User: My target is a HEPN domain-containing protein from Thermodesulfobacteriota.

Its sequence: MVYYIRAKSYYRYALDLFKDFSKIKGNPSELQKKAKEIFNLGLKAVWALSYVFPPEKPPEFEELWRKTVESLDPDDVGKLEKIKNVIFFEKPEEEKIIENIRLFLEIIKKVLQPIL

My starting design, an 88-residue minibinder: SIEEEIQETKDYIAFIDIAMVVLAMEMKQILEKRNEELKAAKSDEEKAEIRKNAGAAYGDLNTIYQRAKKIRVEQLAELARLKEELAQ

A model of the two together, with the target as the first chain:
Amino acid sequence: MVYYIRAKSYYRYALDLFKDFSKIKGNPSELQKKAKEIFNLGLKAVWALSYVFPPEKPPEFEELWRKTVESLDPDDVGKLEKIKNVIFFEKPEEEKIIENIRLFLEIIKKVLQPIL
Amino acid sequence: SIEEEIQETKDYIAFIDIAMVVLAMEMKQILEKRNEELKAAKSDEEKAEIRKNAGAAYGDLNTIYQRAKKIRVEQLAELARLKEELAQ
């Protein structure tokens, strides 16, 4: 129960930030910064399902990634890897950022569906 | 329908209320665990690492907690708007 609440809170915050994307239209740097934030929150939502109590220290990105990948079928893992590259390592147009985060949130939703 | 939107808004507010209680409890647990670890720490370097980790974990949850407070205010305003719309 408690860790489901934490997972849902991370996911709901990610959704709230995504709703605000239209408000930063025309600022690709800020949009990409928000996209990275949404990405981390989505990974934290999946990671939170694994713990009843908060850990002693914040998880490293590698742990967040591993927990999320373990929860996905191979096809969705491939999609998630492409999304990560776009958000973190490319200089995409705003439309590509928005579409990739939409796809990301759909992937995370599949994992979280039982508790949503 | 307006009635469905009202119910969804009420459900979300109820979830937020539960989430704020849970997050506050977990934030308290982080600080209590920090204090226990500090009692067992044997060096200034170990103490600094304990404080850094607890502060980061606390800050992460507090960000979500503060966001939940803001969303709650917005949802209460939306609920009032929807109820007024239904009454017309």
């Amino acid at each position: 129960m408690v860790y489901y609440i934490r997972a849902k809170s991370y996911y709901r915050y990610a959704l709230d930030l995504f709703k605000d994307f239209s408000k930063i239209k025309g600022n690709p740097s800020e949009l990409q910064k928000k996209a990275k934030e949404i990405f981390n929150l989505g990974l934290k939502a999946v990671w939170a399902l694994s713990y009843v109590f908060p850990p002693e220290k914040p998880p490293e990105f590698e742990e967040l990634w591993r927990k999320t990948v373990e929860s996905l079928d191979p096809d969705d893992v491939g999609k998630l890897e492409k999304i990560k590259n776009v958000i973190f390592f490319e200089k995409p147009e705003e439309e590509k950022i928005i579409e990739n985060i939409r796809l990301f949130l759909e992937i995370i939703k599949k994992v979280l569906q039982p508790i949503l | 329908s307006i009635e469905e939107e009202i119910q969804e808004t009420k459900d979300y507010i109820a979830f937020i209320d539960i989430a704020m209680v849970v997050l506050a409890m977990e934030m308290k647990q982080i600080l209590e665990k920090r204090n226990e670890e500090l009692k067992a720490a044997k060096s200034d370097e170990e103490k600094a690492e304990i404080r850094k980790n607890a502060g980061a974990a606390y800050g992460d949850l507090n960000t979500i907690y503060q966001r939940a407070k803001k969303i709650r205010v917005e949802q209460l305003a939306e609920l009032a708007r929807l109820k007024e719309e239904l009454a017309q």

What does the site look like?

Expert: The target offers a helical surface, including Ile5, Arg6, Ser9, Tyr10, Arg12, Tyr13, Asp16 and Lys44, and a proline-rich loop spanning Pro54 to Pro58. The binder meets them with two helices. Every structure and effect on binding here comes from computational prediction, with nothing measured. Each round is compared with the reference, the best design so far.

User: What does Gln29Phe do in the binder's first helix?

Expert: Predicted affinity decreases, so the starting design stays the reference. Binder Gln29 rests against target Phe53, but the variant cannot be placed reliably, leaving no new contacts to explain the loss.

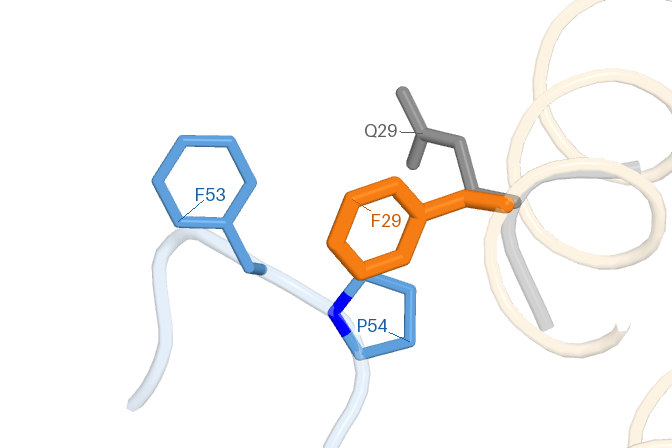
Gln29Phe beside target Phe53 and Pro54, with the old side chain gray, the new one orange and target residues blue. Only one of the repeated predictions is pictured each time, with dashes for its possible hydrogen bonds; some don't hold up in repeat predictions, and the text doesn't count them.

User: And Ala57Leu, in the second helix?

Expert: Predicted affinity increases greatly, and this becomes the reference. Alanine only grazes target Pro58, whereas leucine lies against target Pro55, Lys57 and Pro58. The larger nonpolar side chain probably fills space along the proline rings. Binder Lys33 also gains a hydrogen bond to the backbone of target Pro54.

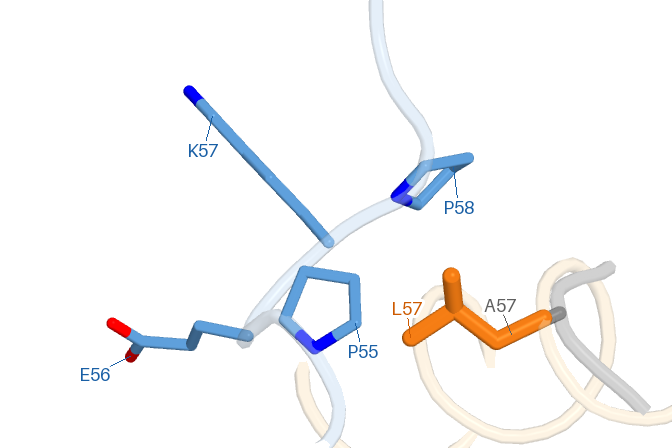
Ala57Leu with target Pro55, Glu56, Lys57 and Pro58.

User: How does Arg67His fare, further along that helix?

Expert: It increases predicted affinity and is carried forward. Both residues contact target Tyr13, but histidine trades arginine's salt bridge with target Asp20 for packing and a hydrogen bond with target Asp16. A compact ring may fit this spot better.

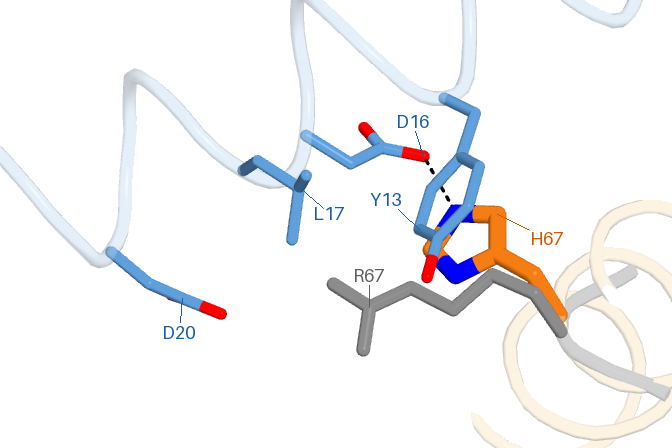
Arg67His with target Tyr13, Asp16, Leu17 and Asp20.

User: What about Leu57Glu?

Expert: Predicted affinity decreases, and leucine stays. Glutamate still reaches target Pro55 and Pro58, but loses target Lys57 and forms no salt bridge with it. A charged group seems less suited to these nonpolar rings.

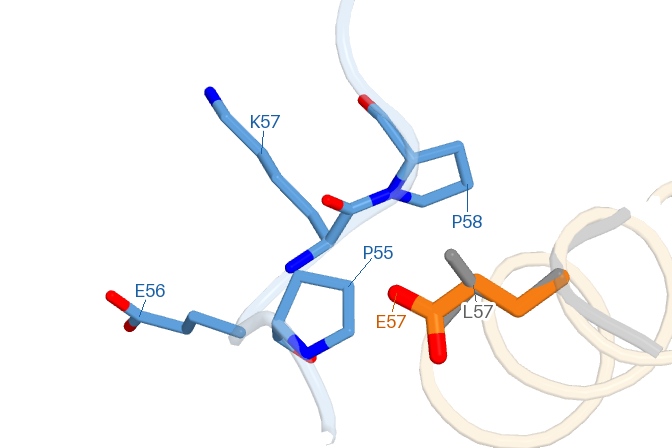
Leu57Glu with target Pro55, Lys57 and Pro58.

User: What happens with Asn53Tyr, also in the second helix?

Expert: Predicted affinity is essentially unchanged, so the reference stands. Tyrosine meets the same target residues as asparagine, Lys57 and Pro58, and its extra bulk finds no new partner.

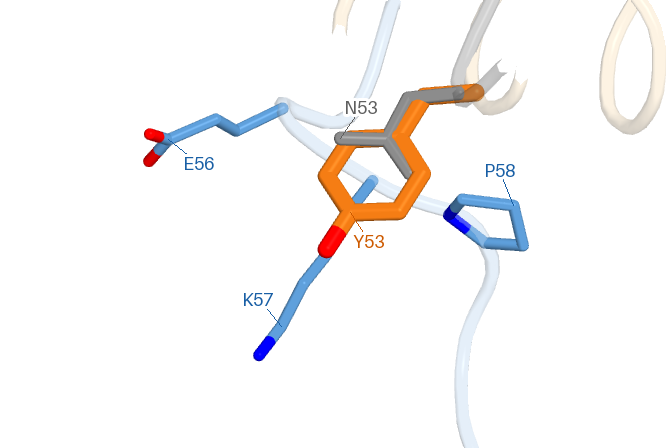
Asn53Tyr with target Glu56, Lys57 and Pro58.

User: And Gln29Phe again, on the current reference?

Expert: This round leaves predicted affinity about level, and glutamine stays. Phenylalanine settles against target Phe53 and Pro54, which glutamine now only brushes, without evident benefit. The contrast with the earlier round suggests that a replacement's effect depends on the surrounding design.

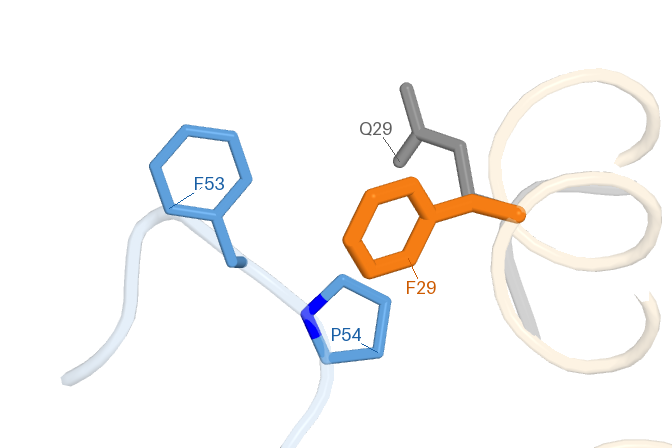
Gln29Phe with target Phe53 and Pro54.

User: What does Glu26Arg do in the first helix?

Expert: Predicted affinity decreases sharply, and the replacement is dropped. Binder Glu26 forms a salt bridge with target Arg6 and touches target Val2 and Phe53. The variant has no dependable modelled position, but exchanging attraction to that arginine for repulsion is a plausible cause.

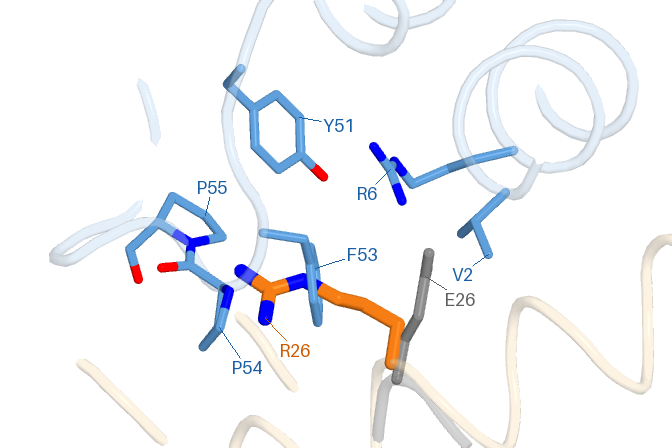
Glu26Arg, laid onto the earlier design's pose, with target Val2, Arg6 and Phe53.

User: How about Ala68Phe, in the second helix?

Expert: A large increase in predicted affinity makes this the new reference. Alanine has no lasting contact with the target, while phenylalanine reaches target Ser9 and Arg12. Polar residues offer packing surface too, and a broad ring can lie along an arginine side chain. Binder Leu23 also comes against target Ser9, suggesting a closer fit nearby.

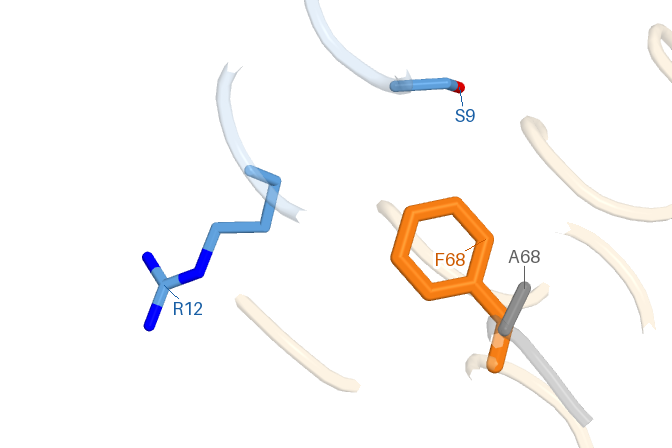
Ala68Phe with target Ser9 and Arg12.

User: And His67Asn?

Expert: Predicted affinity decreases steeply, so histidine stays. Asparagine keeps the contact with target Tyr13 and the hydrogen bond to target Asp16, but no longer packs against that aspartate. Binder Leu61 also loses target Tyr10. The hydrogen bond alone appears insufficient, and the ring's shape probably matters.

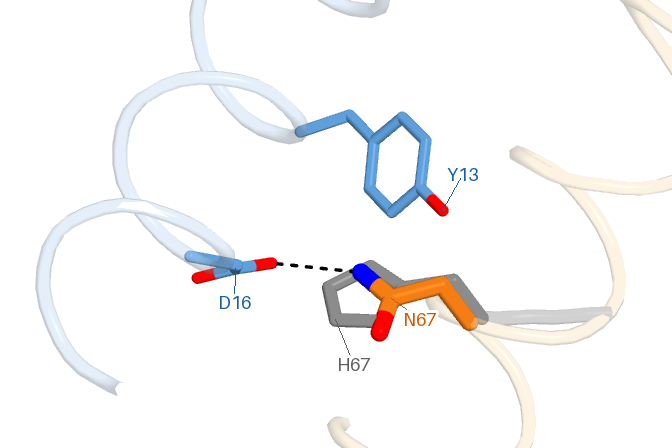
His67Asn with target Tyr13 and Asp16.

User: What follows from Phe68Val?

Expert: A large decrease in predicted affinity, leaving the reference in place. Valine is hydrophobic but apparently too short to hold contact with target Ser9 and Arg12. Binder Leu23 loses that serine as well.

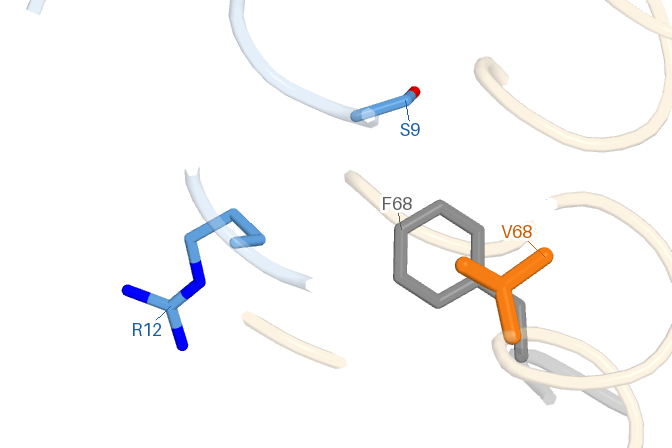
Phe68Val with target Ser9 and Arg12.

User: And Phe68Leu?

Expert: Predicted affinity decreases, though less than with valine, and phenylalanine is retained. Leucine just skims target Ser9 and misses target Arg12, and binder Leu23 again loses its serine contact. The series suggests that this position needs reach and a broad surface.

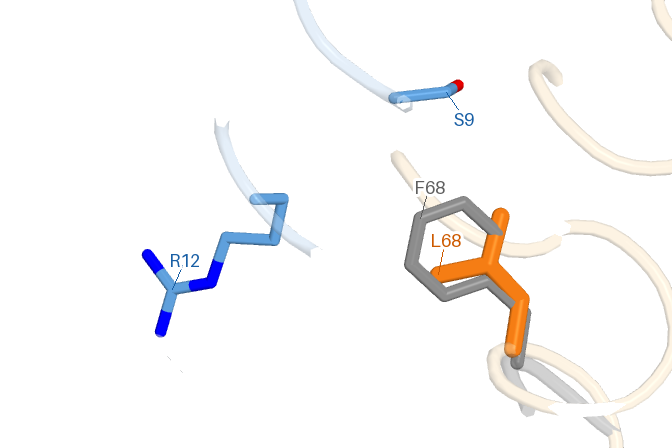
Phe68Leu with target Ser9 and Arg12.

User: What does Leu57Ala do at this stage?

Expert: It decreases predicted affinity, so leucine remains. Packing along the target loop shrinks to a glancing touch on Pro58, and binder Gln29 and Ile30 both lose target Pro54. Leucine may therefore help seat the loop against both binder helices.

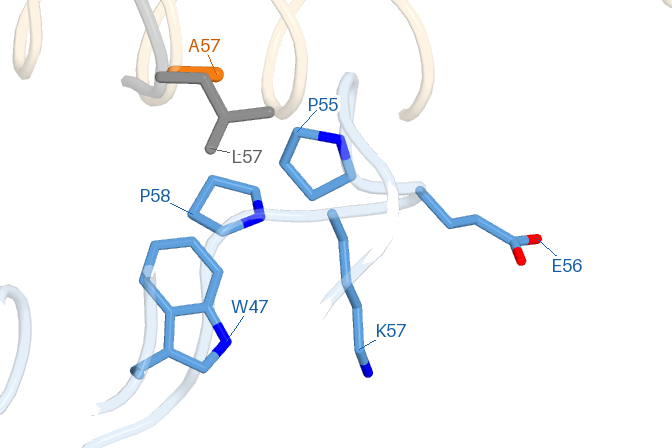
Leu57Ala with target Trp47, Pro55, Lys57 and Pro58.

User: How does Glu26Trp fare?

Expert: Predicted affinity decreases, and glutamate stays. Tryptophan spreads over target Arg6, Val52, Phe53 and Pro54, but gives up the salt bridge. Together with the arginine result, this suggests that complementary charge is worth more here than added surface.

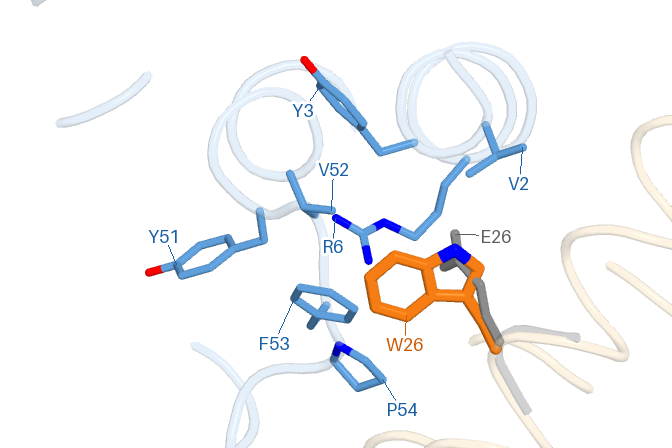
Glu26Trp with target Arg6, Val52, Phe53 and Pro54.

User: What about Ile64Gln, in the second helix?

Expert: The result is a decrease in predicted affinity, so the reference holds. Isoleucine sits against target Ser9, Tyr10 and Tyr13. Glutamine keeps both tyrosines and hydrogen bonds to the serine, while binder Leu23 loses target Ser9 and binder Gln29 and Ile30 lose target Pro54. The new bond probably cannot repay the lost packing and the cost of taking an amide out of water.

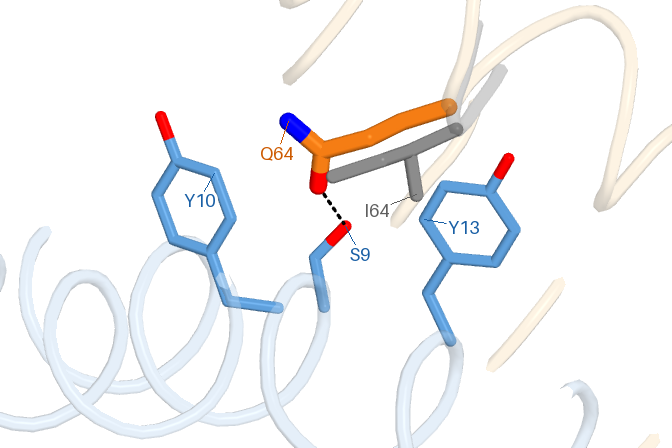
Ile64Gln with target Ser9, Tyr10 and Tyr13.

User: And Ile71Ala, further along that helix?

Expert: Predicted affinity holds about steady, and the replacement is not kept. Isoleucine scarcely reaches target Asp16 and alanine makes no persistent contact, so there seems little to lose.

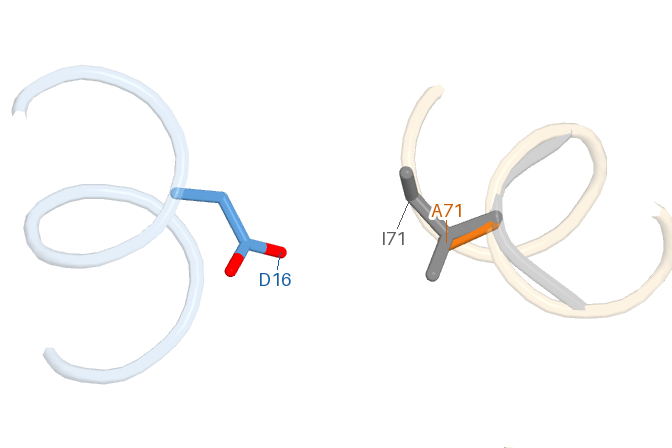
Ile71Ala with target Asp16.

User: What does Gln29Met do?

Expert: There is no appreciable change in predicted affinity, and glutamine stays. Methionine keeps glutamine's contact with target Pro54 and adds target Phe53. As with phenylalanine, extra packing here brings no predicted gain.

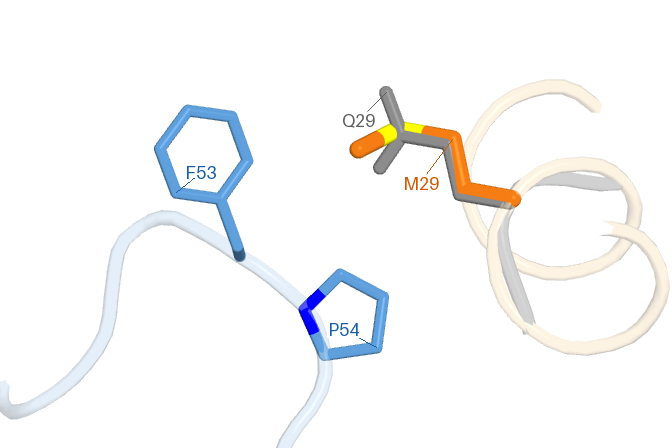
Gln29Met with target Phe53 and Pro54.

User: Which design ranks highest overall?

Expert: The one carrying Ala57Leu/Arg67His/Ala68Phe. Its predicted affinity is far above the starting design's, and its interface is modelled with confidence.

Its sequence: SIEEEIQETKDYIAFIDIAMVVLAMEMKQILEKRNEELKAAKSDEEKAEIRKNAGALYGDLNTIYQHFKKIRVEQLAELARLKEELAQ

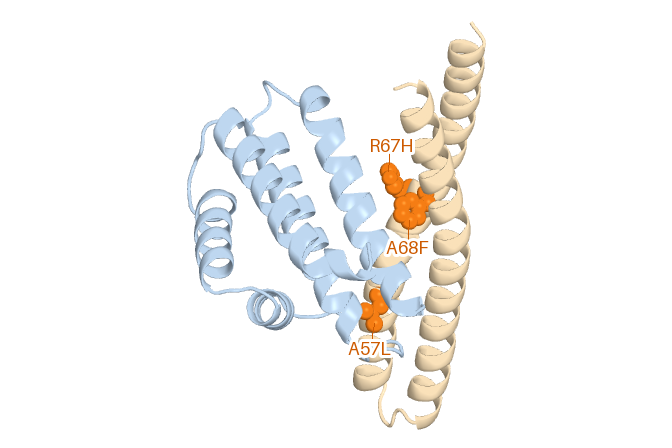
The final complex, with the target pale blue, the binder pale orange and the Ala57Leu/Arg67His/Ala68Phe side chains as orange spheres.

User: What does this target want from a binder?

Expert: On the binder's second helix, the predictions favor nonpolar side chains with enough reach: leucine at 57 against the target's proline-rich loop, isoleucine at 64 against target Tyr10 and Tyr13, and phenylalanine at 68 over target Ser9 and Arg12. They also favor histidine at binder position 67, which both packs and hydrogen bonds with target Asp16, and glutamate at binder position 26, opposite target Arg6.

Binder Phe15, Ile18 and Val22 cover target Ile5, and binder Asp60 pairs with target Lys44, though no round tests their importance. The replacements tried at binder positions 29, 53 and 71 offer no predicted gain.

The predictions disfavor shrinking binder residues 57 or 68, putting glutamate at 57 or glutamine at 64, giving up the ring at 67, and removing or, above all, reversing the negative charge at 26.